A proline sits in a strikingly acidic loop on our target, a DsrE family protein from Neisseriales, offering a small nonpolar ring among charged neighbors. Facing that loop and the surface beside it are two helices of an 82-residue minibinder.

Target sequence: MKRFLFIINASPYGEERFLSAVRLALMLTDPEQEPVALQVFLMSDAVVAGLAGQETGGTAQNLGVMLAELVEAGAEVRLCRTCLASRGLLDAQFVAGAEIGNLGQLAAWTRAADQVLTF

Starting binder: SNHANDSPAQLIKKLKILEVYLEMAREVIAKAERRFIEAVRKGASKSAVEAHLSLWQAAIGRLERIQQKYRDSQEDLRNALA

Predicted starting complex, target first:
Amino acid sequence: MKRFLFIINASPYGEERFLSAVRLALMLTDPEQEPVALQVFLMSDAVVAGLAGQETGGTAQNLGVMLAELVEAGAEVRLCRTCLASRGLLDAQFVAGAEIGNLGQLAAWTRAADQVLTF
Amino acid sequence: SNHANDSPAQLIKKLKILEVYLEMAREVIAKAERRFIEAVRKGASKSAVEAHLSLWQAAIGRLERIQQKYRDSQEDLRNALA
Repeated sequence: MKRFLFIINASPYGEERFLSAVRLALMLTDPEQEPVALQVFLMSDAVVAGLAGQETGGTAQNLGVMLAELVEAGAEVRLCRTCLASRGLLDAQFVAGAEIGNLGQLAAWTRAADQVLTF
Repeated sequence: SNHANDSPAQLIKKLKILEVYLEMAREVIAKAERRFIEAVRKGASKSAVEAHLSLWQAAIGRLERIQQKYRDSQEDLRNALA
């Protein structure tokens, strides 16, 4: 089974790269297609997408719903600890199934991935 | 559109793919259950506990949908071999 690592830096707001990344990731979870092991690591401003309780207004999609769908489909979703800390978000409530990760975990995921996609 | 016209070889491949998704879905359910139980044990907020419960329930629903796809594909294969 191929392993895909999505490293997402792009802000979930003000541009479309985050949305594009998550839409591609969701398409990789289609049970009519060959299964993949899917890992998503959110960095920089992308960590904001991991906060629970957001109501998205300007996009076609709800960020919380999309991330929950990834977790439901078996994706591992990690939020960069230092990126959360620098934004004052370490004690926030996160989307269920999203977990705080660190650079060591990212390095391990990078070494194990068959495909690494950055956004 | 309708996939009932798949060849027996395509249906056998589809069943093998779905078997992997069933295994993955069972693992997600187990993981979601552990997260829910841990959230309760730690005294997490009501909203956090409810979110973990919702994920666990959604994971069960996904398993059920994949099981239905599997049964449908089994029936299609039986019909294609008749």

Every structure and binding effect described here comes from computation, with nothing measured at the bench. Mutations are always in the binder, and each variant is built on the best design so far.

Would the binder bind better or worse after changing tyrosine 21 to serine and arginine 62 to valine? Far worse, by prediction. Tyr21, on the first helix, lies against the target's Asp30, Pro31 and Pro35 and hydrogen-bonds to that loop's backbone. Arg62, on the second, bonds to the backbone of target Thr29. The shorter replacements probably cannot reach, but the variant has no reliable pose to check.

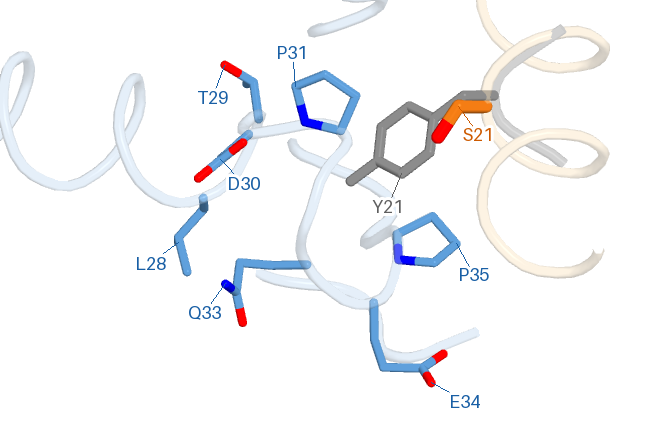
Tyrosine 21 (gray) to serine (orange), overlaid on the earlier design's pose, with target residues including Asp30, Pro31 and Pro35 in blue. In every panel, a dashed line is a polar contact in that particular model; the text counts only contacts that most of the models share.

With isoleucine 17 to lysine and lysine 31 to serine, does the binder hold on as well as before? No, it is predicted to hold less well. Lys17 adds a salt bridge to target Glu34 and a contact with Pro35. Meanwhile, position 31 loses a glancing touch on target Glu76, and binder Lys69 leaves target Pro31. A new salt bridge evidently guarantees no net gain.

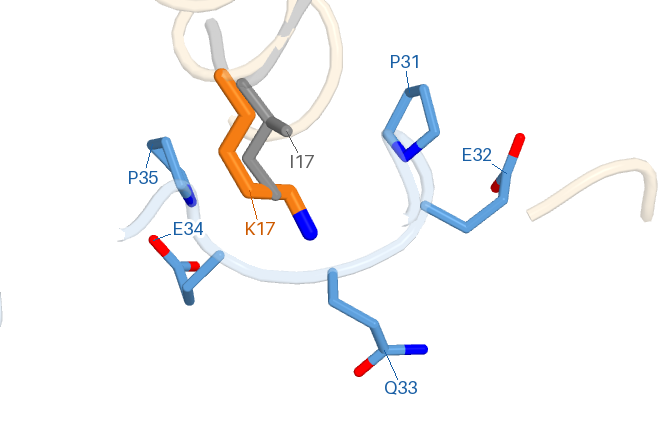
Isoleucine 17 to lysine, beside target Glu34 and Pro35.

Does the variant with tyrosine 21 to leucine and leucine 55 to tryptophan retain less affinity? Yes, far less is predicted, and its placement is uncertain. Leucine's side chain cannot make Tyr21's hydrogen bonds, while tryptophan may be too bulky where Leu55 nestles against target Val71, Glu72 and Ala96. Either could be responsible.

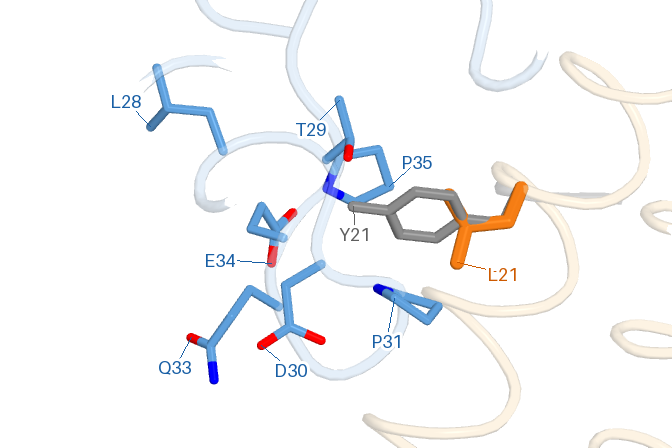
Tyrosine 21 to leucine, with the target's Asp30, Pro31, Gln33 and Pro35.

Is pairing isoleucine 17 to lysine with arginine 35 to threonine beneficial, detrimental or neutral? Detrimental, as modelled. Lys17 again pairs with target Glu34 and also bonds to the Glu32 backbone. Thr35, however, gives up arginine's contact with target Gly97 and its salt bridge to Glu99. Binder Lys31 picks up Glu99, apparently without making up the difference.

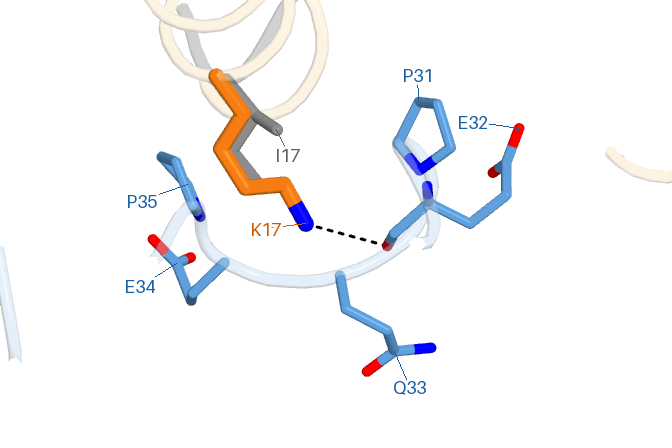
Isoleucine 17 to lysine, near target Glu32, Glu34 and Pro35.

Would you expect alanine 51 to valine and lysine 69 to aspartate to loosen the binder's hold? Yes, the predicted hold loosens greatly. Ala51 only grazes target Ala96, while Lys69 rests on Pro31. Aspartate would bring negative charge to an already acidic loop, and valine could crowd its neighbors. With no trustworthy pose, both explanations remain guesses.

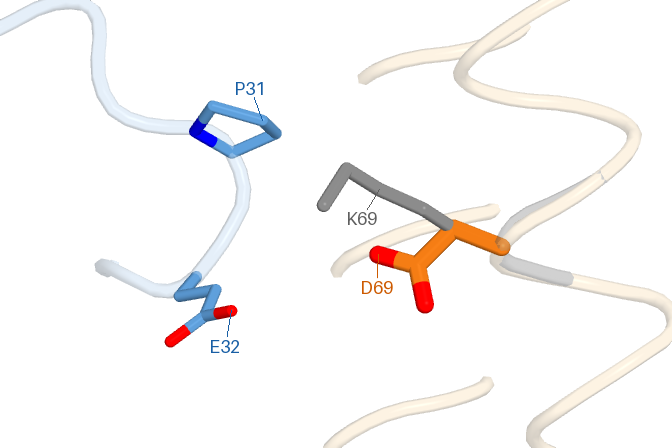
Lysine 69 to aspartate, overlaid on the earlier design's pose beside target Pro31 and Glu32.

Is the variant with alanine 48 to glutamate and histidine 52 to arginine worse at binding? Yes, it is computed to be worse. Both second-helix positions keep their target partners, with 48 brushing Gln93 and 52 resting on Ala96. Binder Arg35 slips off target Gly97, but the contacts offer little further explanation.

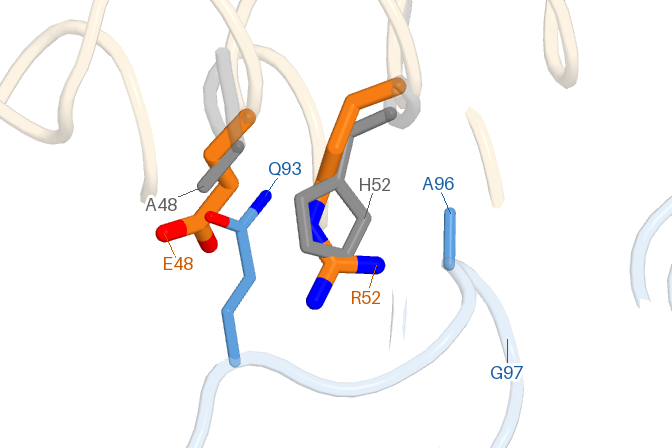
Histidine 52 to arginine and alanine 48 to glutamate, with target Gln93, Ala96 and Gly97.

Would binding be better or worse after isoleucine 17 to tyrosine and tyrosine 21 to histidine? Much worse, the prediction says, with no dependable bound arrangement. Histidine's smaller ring may fail to span the target loop as Tyr21 does. The extra bulk at 17, where isoleucine touched target Glu34, cannot be judged separately here.

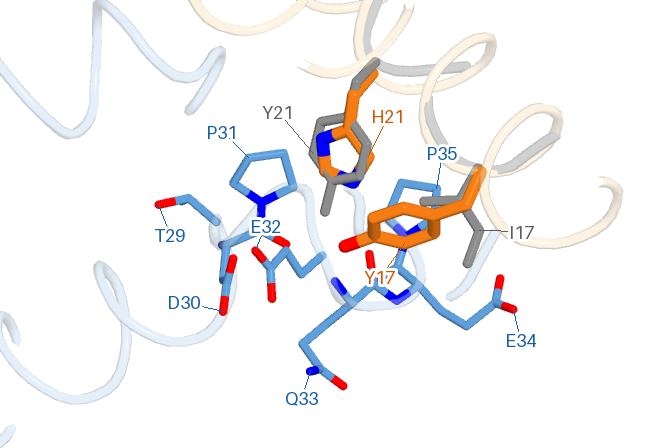
Tyrosine 21 to histidine and isoleucine 17 to tyrosine, overlaid on the earlier design's pose along target Thr29 through Pro35.

With tyrosine 21 to tryptophan and arginine 35 to tryptophan, does the binder still hold on as well? Yes, and it is predicted to hold better. Trp21 keeps the packing on target Asp30, Pro31 and Pro35, adds Thr29, and hydrogen-bonds to the backbone of Pro31 and Gln33. Trp35 trades the salt bridge with target Glu99 for a hydrogen bond and spreads over Val71, Gly97 and Glu99. Binder Leu18 and Ile66 also close in on Pro31.

Broad rings plausibly cover more of the target's nonpolar surface, though neither mutation can claim the gain alone. Both carry forward in the new best design so far.

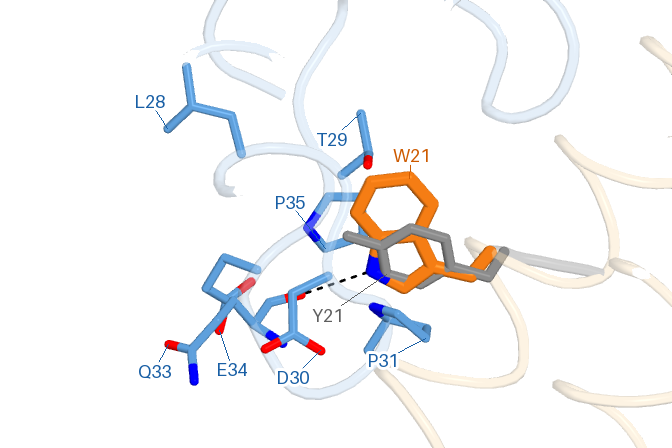
Tyrosine 21 to tryptophan, among target Thr29, Asp30, Pro31, Gln33 and Pro35.

Does adding isoleucine 17 to asparagine and isoleucine 37 to arginine leave less affinity? No, predicted affinity rises. Asn17 touches target Pro35 as well as Glu34, while position 37 has no lasting target contact before or after. Polar side chains may suit these sites, but the contacts hardly explain the gain: Trp21 even loses its bond to Pro31, and Trp35 its packing on Glu99. This variant becomes the best design so far.

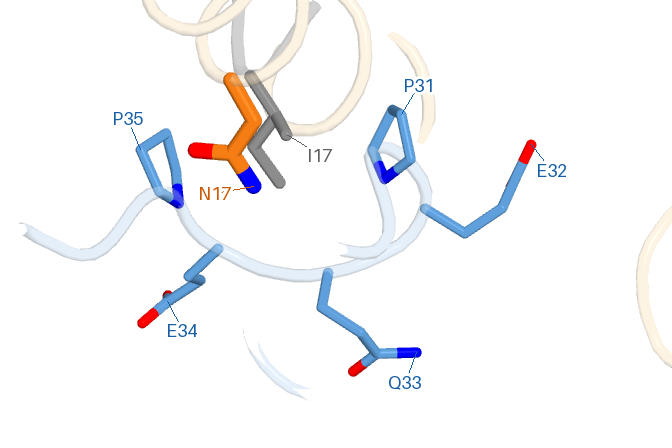
Isoleucine 17 to asparagine, beside target Glu34 and Pro35.

Are methionine 24 to glycine and arginine 62 to asparagine, taken together, beneficial, detrimental or neutral? Detrimental, by computation. Gly24 loses the contact with target Met1 and may also destabilize its helix. Asn62 still touches target Glu72 but gives up Ala73 and the Thr29 backbone bond. Lost reach at either position could account for the drop.

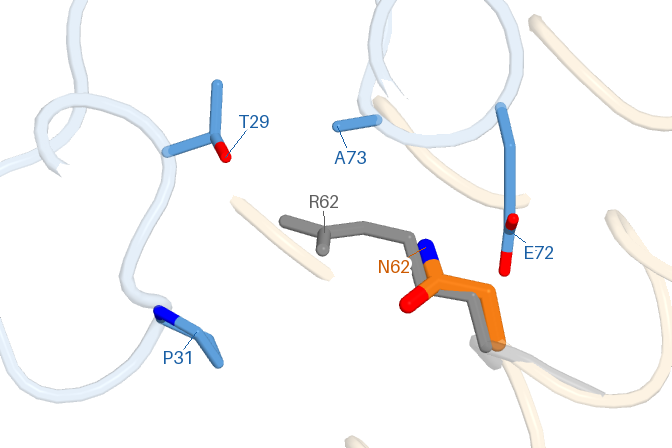
Arginine 62 to asparagine, with target Thr29, Pro31, Glu72 and Ala73.

Would asparagine 17 to tyrosine and tryptophan 21 to tyrosine loosen the hold? No, the modelled hold is about the same. Tyr17 adds a contact with target Gln33. Tyr21 loses Thr29 but bonds to the backbone of Asp30 as well as Gln33, so the exchanges may balance. Neither mutation is kept, though tolerance of Tyr17 here casts suspicion on His21 in the earlier pairing.

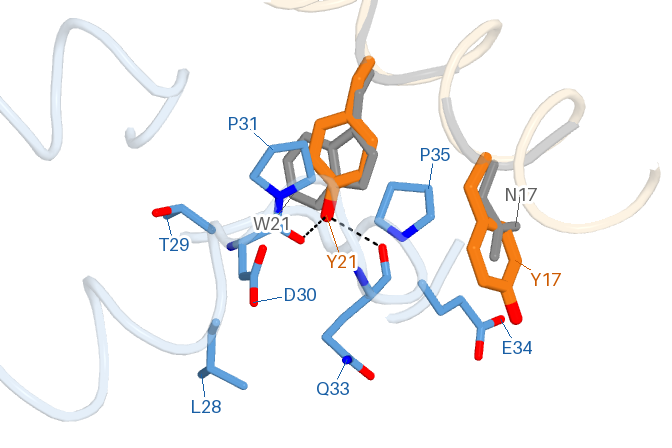
Tryptophan 21 to tyrosine and asparagine 17 to tyrosine, with target Asp30, Pro31, Gln33, Glu34 and Pro35.

Is binding worse with valine 28 to arginine and alanine 48 to leucine? No, it is predicted to be comparable. Arg28 keeps valine's contact with target Glu72 and adds backbone hydrogen bonds to Val71, Gly74 and Ala75. But Leu48 only skims target Gln93, binder Ser47 loses its bond there, and Asn17 leaves Glu34. Gains and losses seem to cancel, and the variant is set aside.

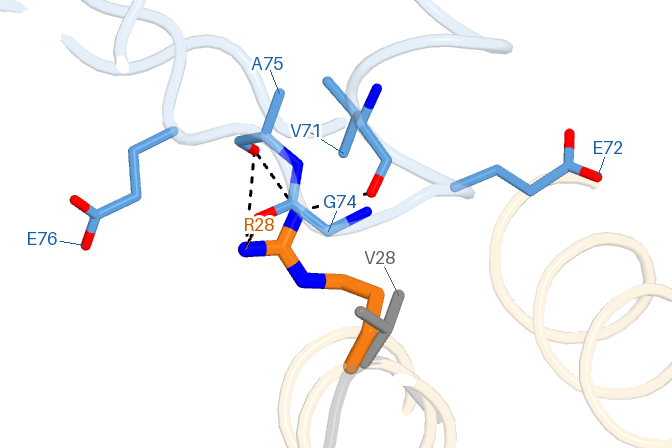
Valine 28 to arginine, near target Val71, Glu72, Gly74 and Ala75.

Would the binder do better or worse after methionine 24 to tyrosine and alanine 58 to asparagine? Neither, as binding is expected to be similar. Tyr24 takes over methionine's contact with target Met1. Asn58 gains a hydrogen bond to target Glu72, but binder Arg62 and Arg65 let go of that glutamate, suggesting a mere exchange of partners. The best design so far stands.

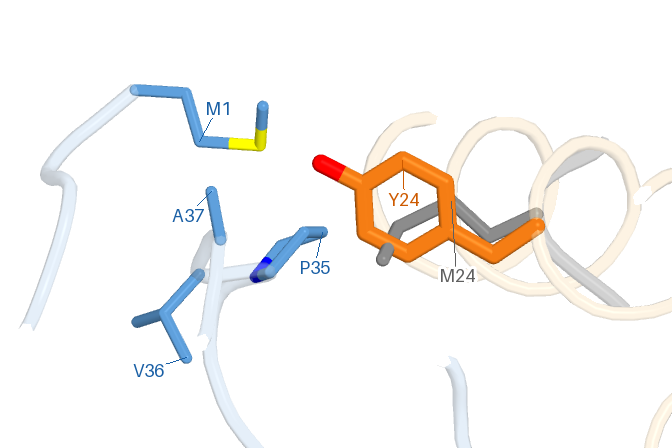
Methionine 24 to tyrosine, with target Met1, Pro35, Val36 and Ala37.

Does the variant with alanine 48 to glutamine and arginine 62 to histidine hold on as well? Yes, about as well in the prediction, so it is not adopted. Gln48 stays against target Gln93. His62 loses the Thr29 backbone bond yet still touches both Glu72 and Ala73, hinting that this packing matters more than the bond.

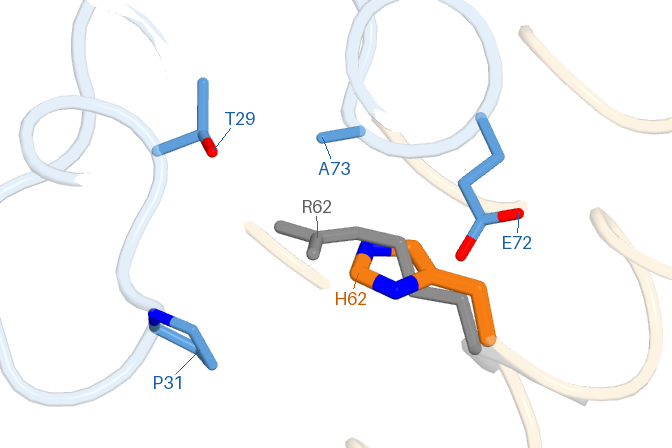
Arginine 62 to histidine, with target Thr29, Pro31, Glu72 and Ala73.

Do tryptophan 21 to tyrosine and valine 28 to threonine cost affinity? No, computed affinity stays roughly level. Tyr21 again bonds to the target loop's backbone, although binder Leu18 and Ile66 come away from Pro31. Thr28, similar in shape to valine, keeps target Glu72 and adds Gly74. Either large ring appears workable at 21, and the design is left as it was.

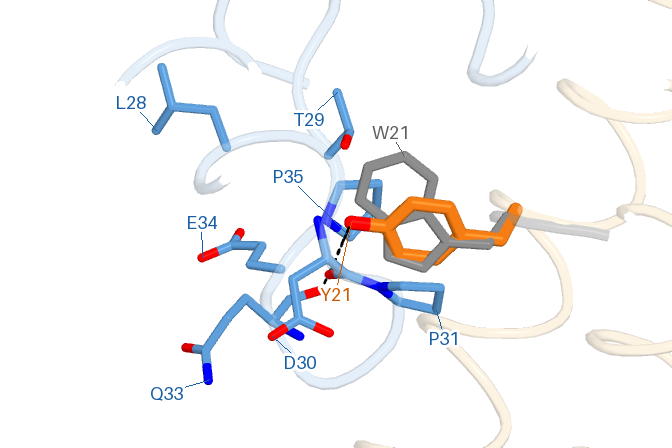
Tryptophan 21 to tyrosine, among target Asp30, Pro31, Gln33 and Pro35.

Would you call lysine 31 to threonine with alanine 48 to valine beneficial, detrimental or neutral? Neutral, as predicted, and neither is retained. Thr31 drops a faint contact with target Glu76. Val48 sits against target Gln93 as alanine did, while binder Ser45 and Ser47 lose their hydrogen bonds to it. Those bonds seem to contribute little.

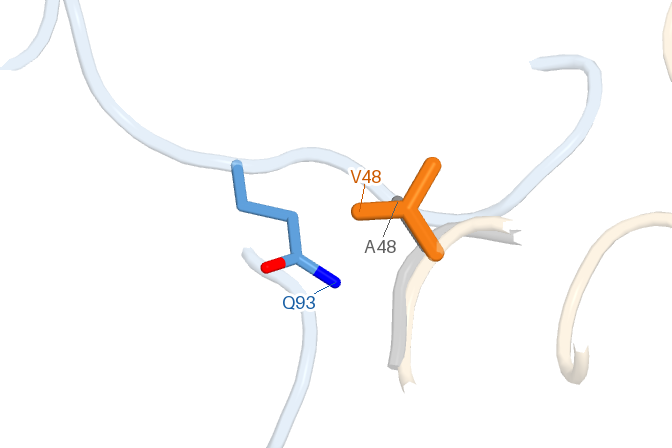
Alanine 48 to valine, beside target Gln93.

Would you expect serine 47 to phenylalanine and lysine 69 to tyrosine to loosen the hold? No, the predicted hold is essentially unchanged. Phe47 exchanges the Gln93 bond for contact with the target's Ala52. Tyr69 forfeits lysine's salt bridge to target Glu32 but stays on Pro31. Packing may compensate for the lost polar contacts, and these mutations are not carried forward.

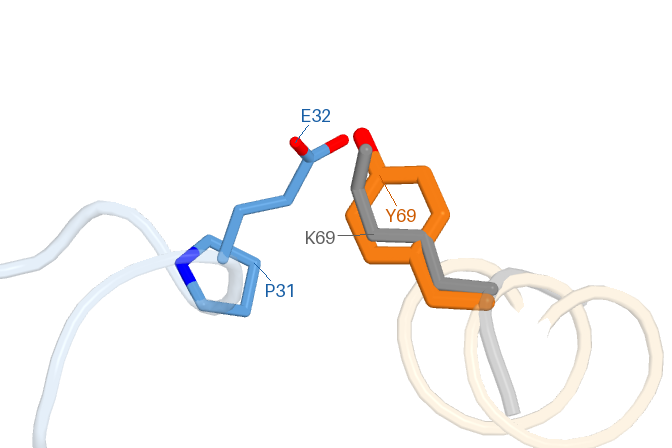
Lysine 69 to tyrosine, beside target Pro31 and Glu32.

The best design overall carries Asn17, Trp21, Trp35 and Arg37. It has a confidently modelled interface and is predicted to bind far better than the start.

Final binder: SNHANDSPAQLIKKLKNLEVWLEMAREVIAKAERWFREAVRKGASKSAVEAHLSLWQAAIGRLERIQQKYRDSQEDLRNALA

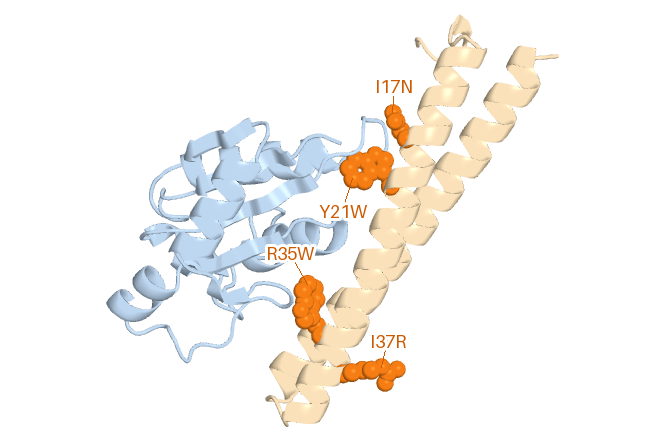
The whole final complex, with the target pale blue, the binder pale orange and side chains that differ from the start as orange spheres.

So what does this target want? The predictions favor a large aromatic side chain that can donate a hydrogen bond at binder position 21, either tryptophan or tyrosine, lying across the target's Pro31 and Pro35. Binder Asn17, Leu18, Ile66 and Lys69 surround the same loop. Across the interface, they favor Trp35 against target Val71 and Gly97, Leu55 against Val71, Glu72 and Ala96, and arginine or histidine at 62, reaching both Glu72 and Ala73. Methionine or tyrosine at 24 covers target Met1, while binder positions 28, 47 and 48 accept some variety.

The predictions argue most consistently against smaller side chains at 21. They also warn against short ones at 24, 35 and 62, lysine at 17, extra bulk at 55 and negative charge at 69, next to the acidic loop. Because the mutations all come in pairs, each of these single-position preferences remains an inference.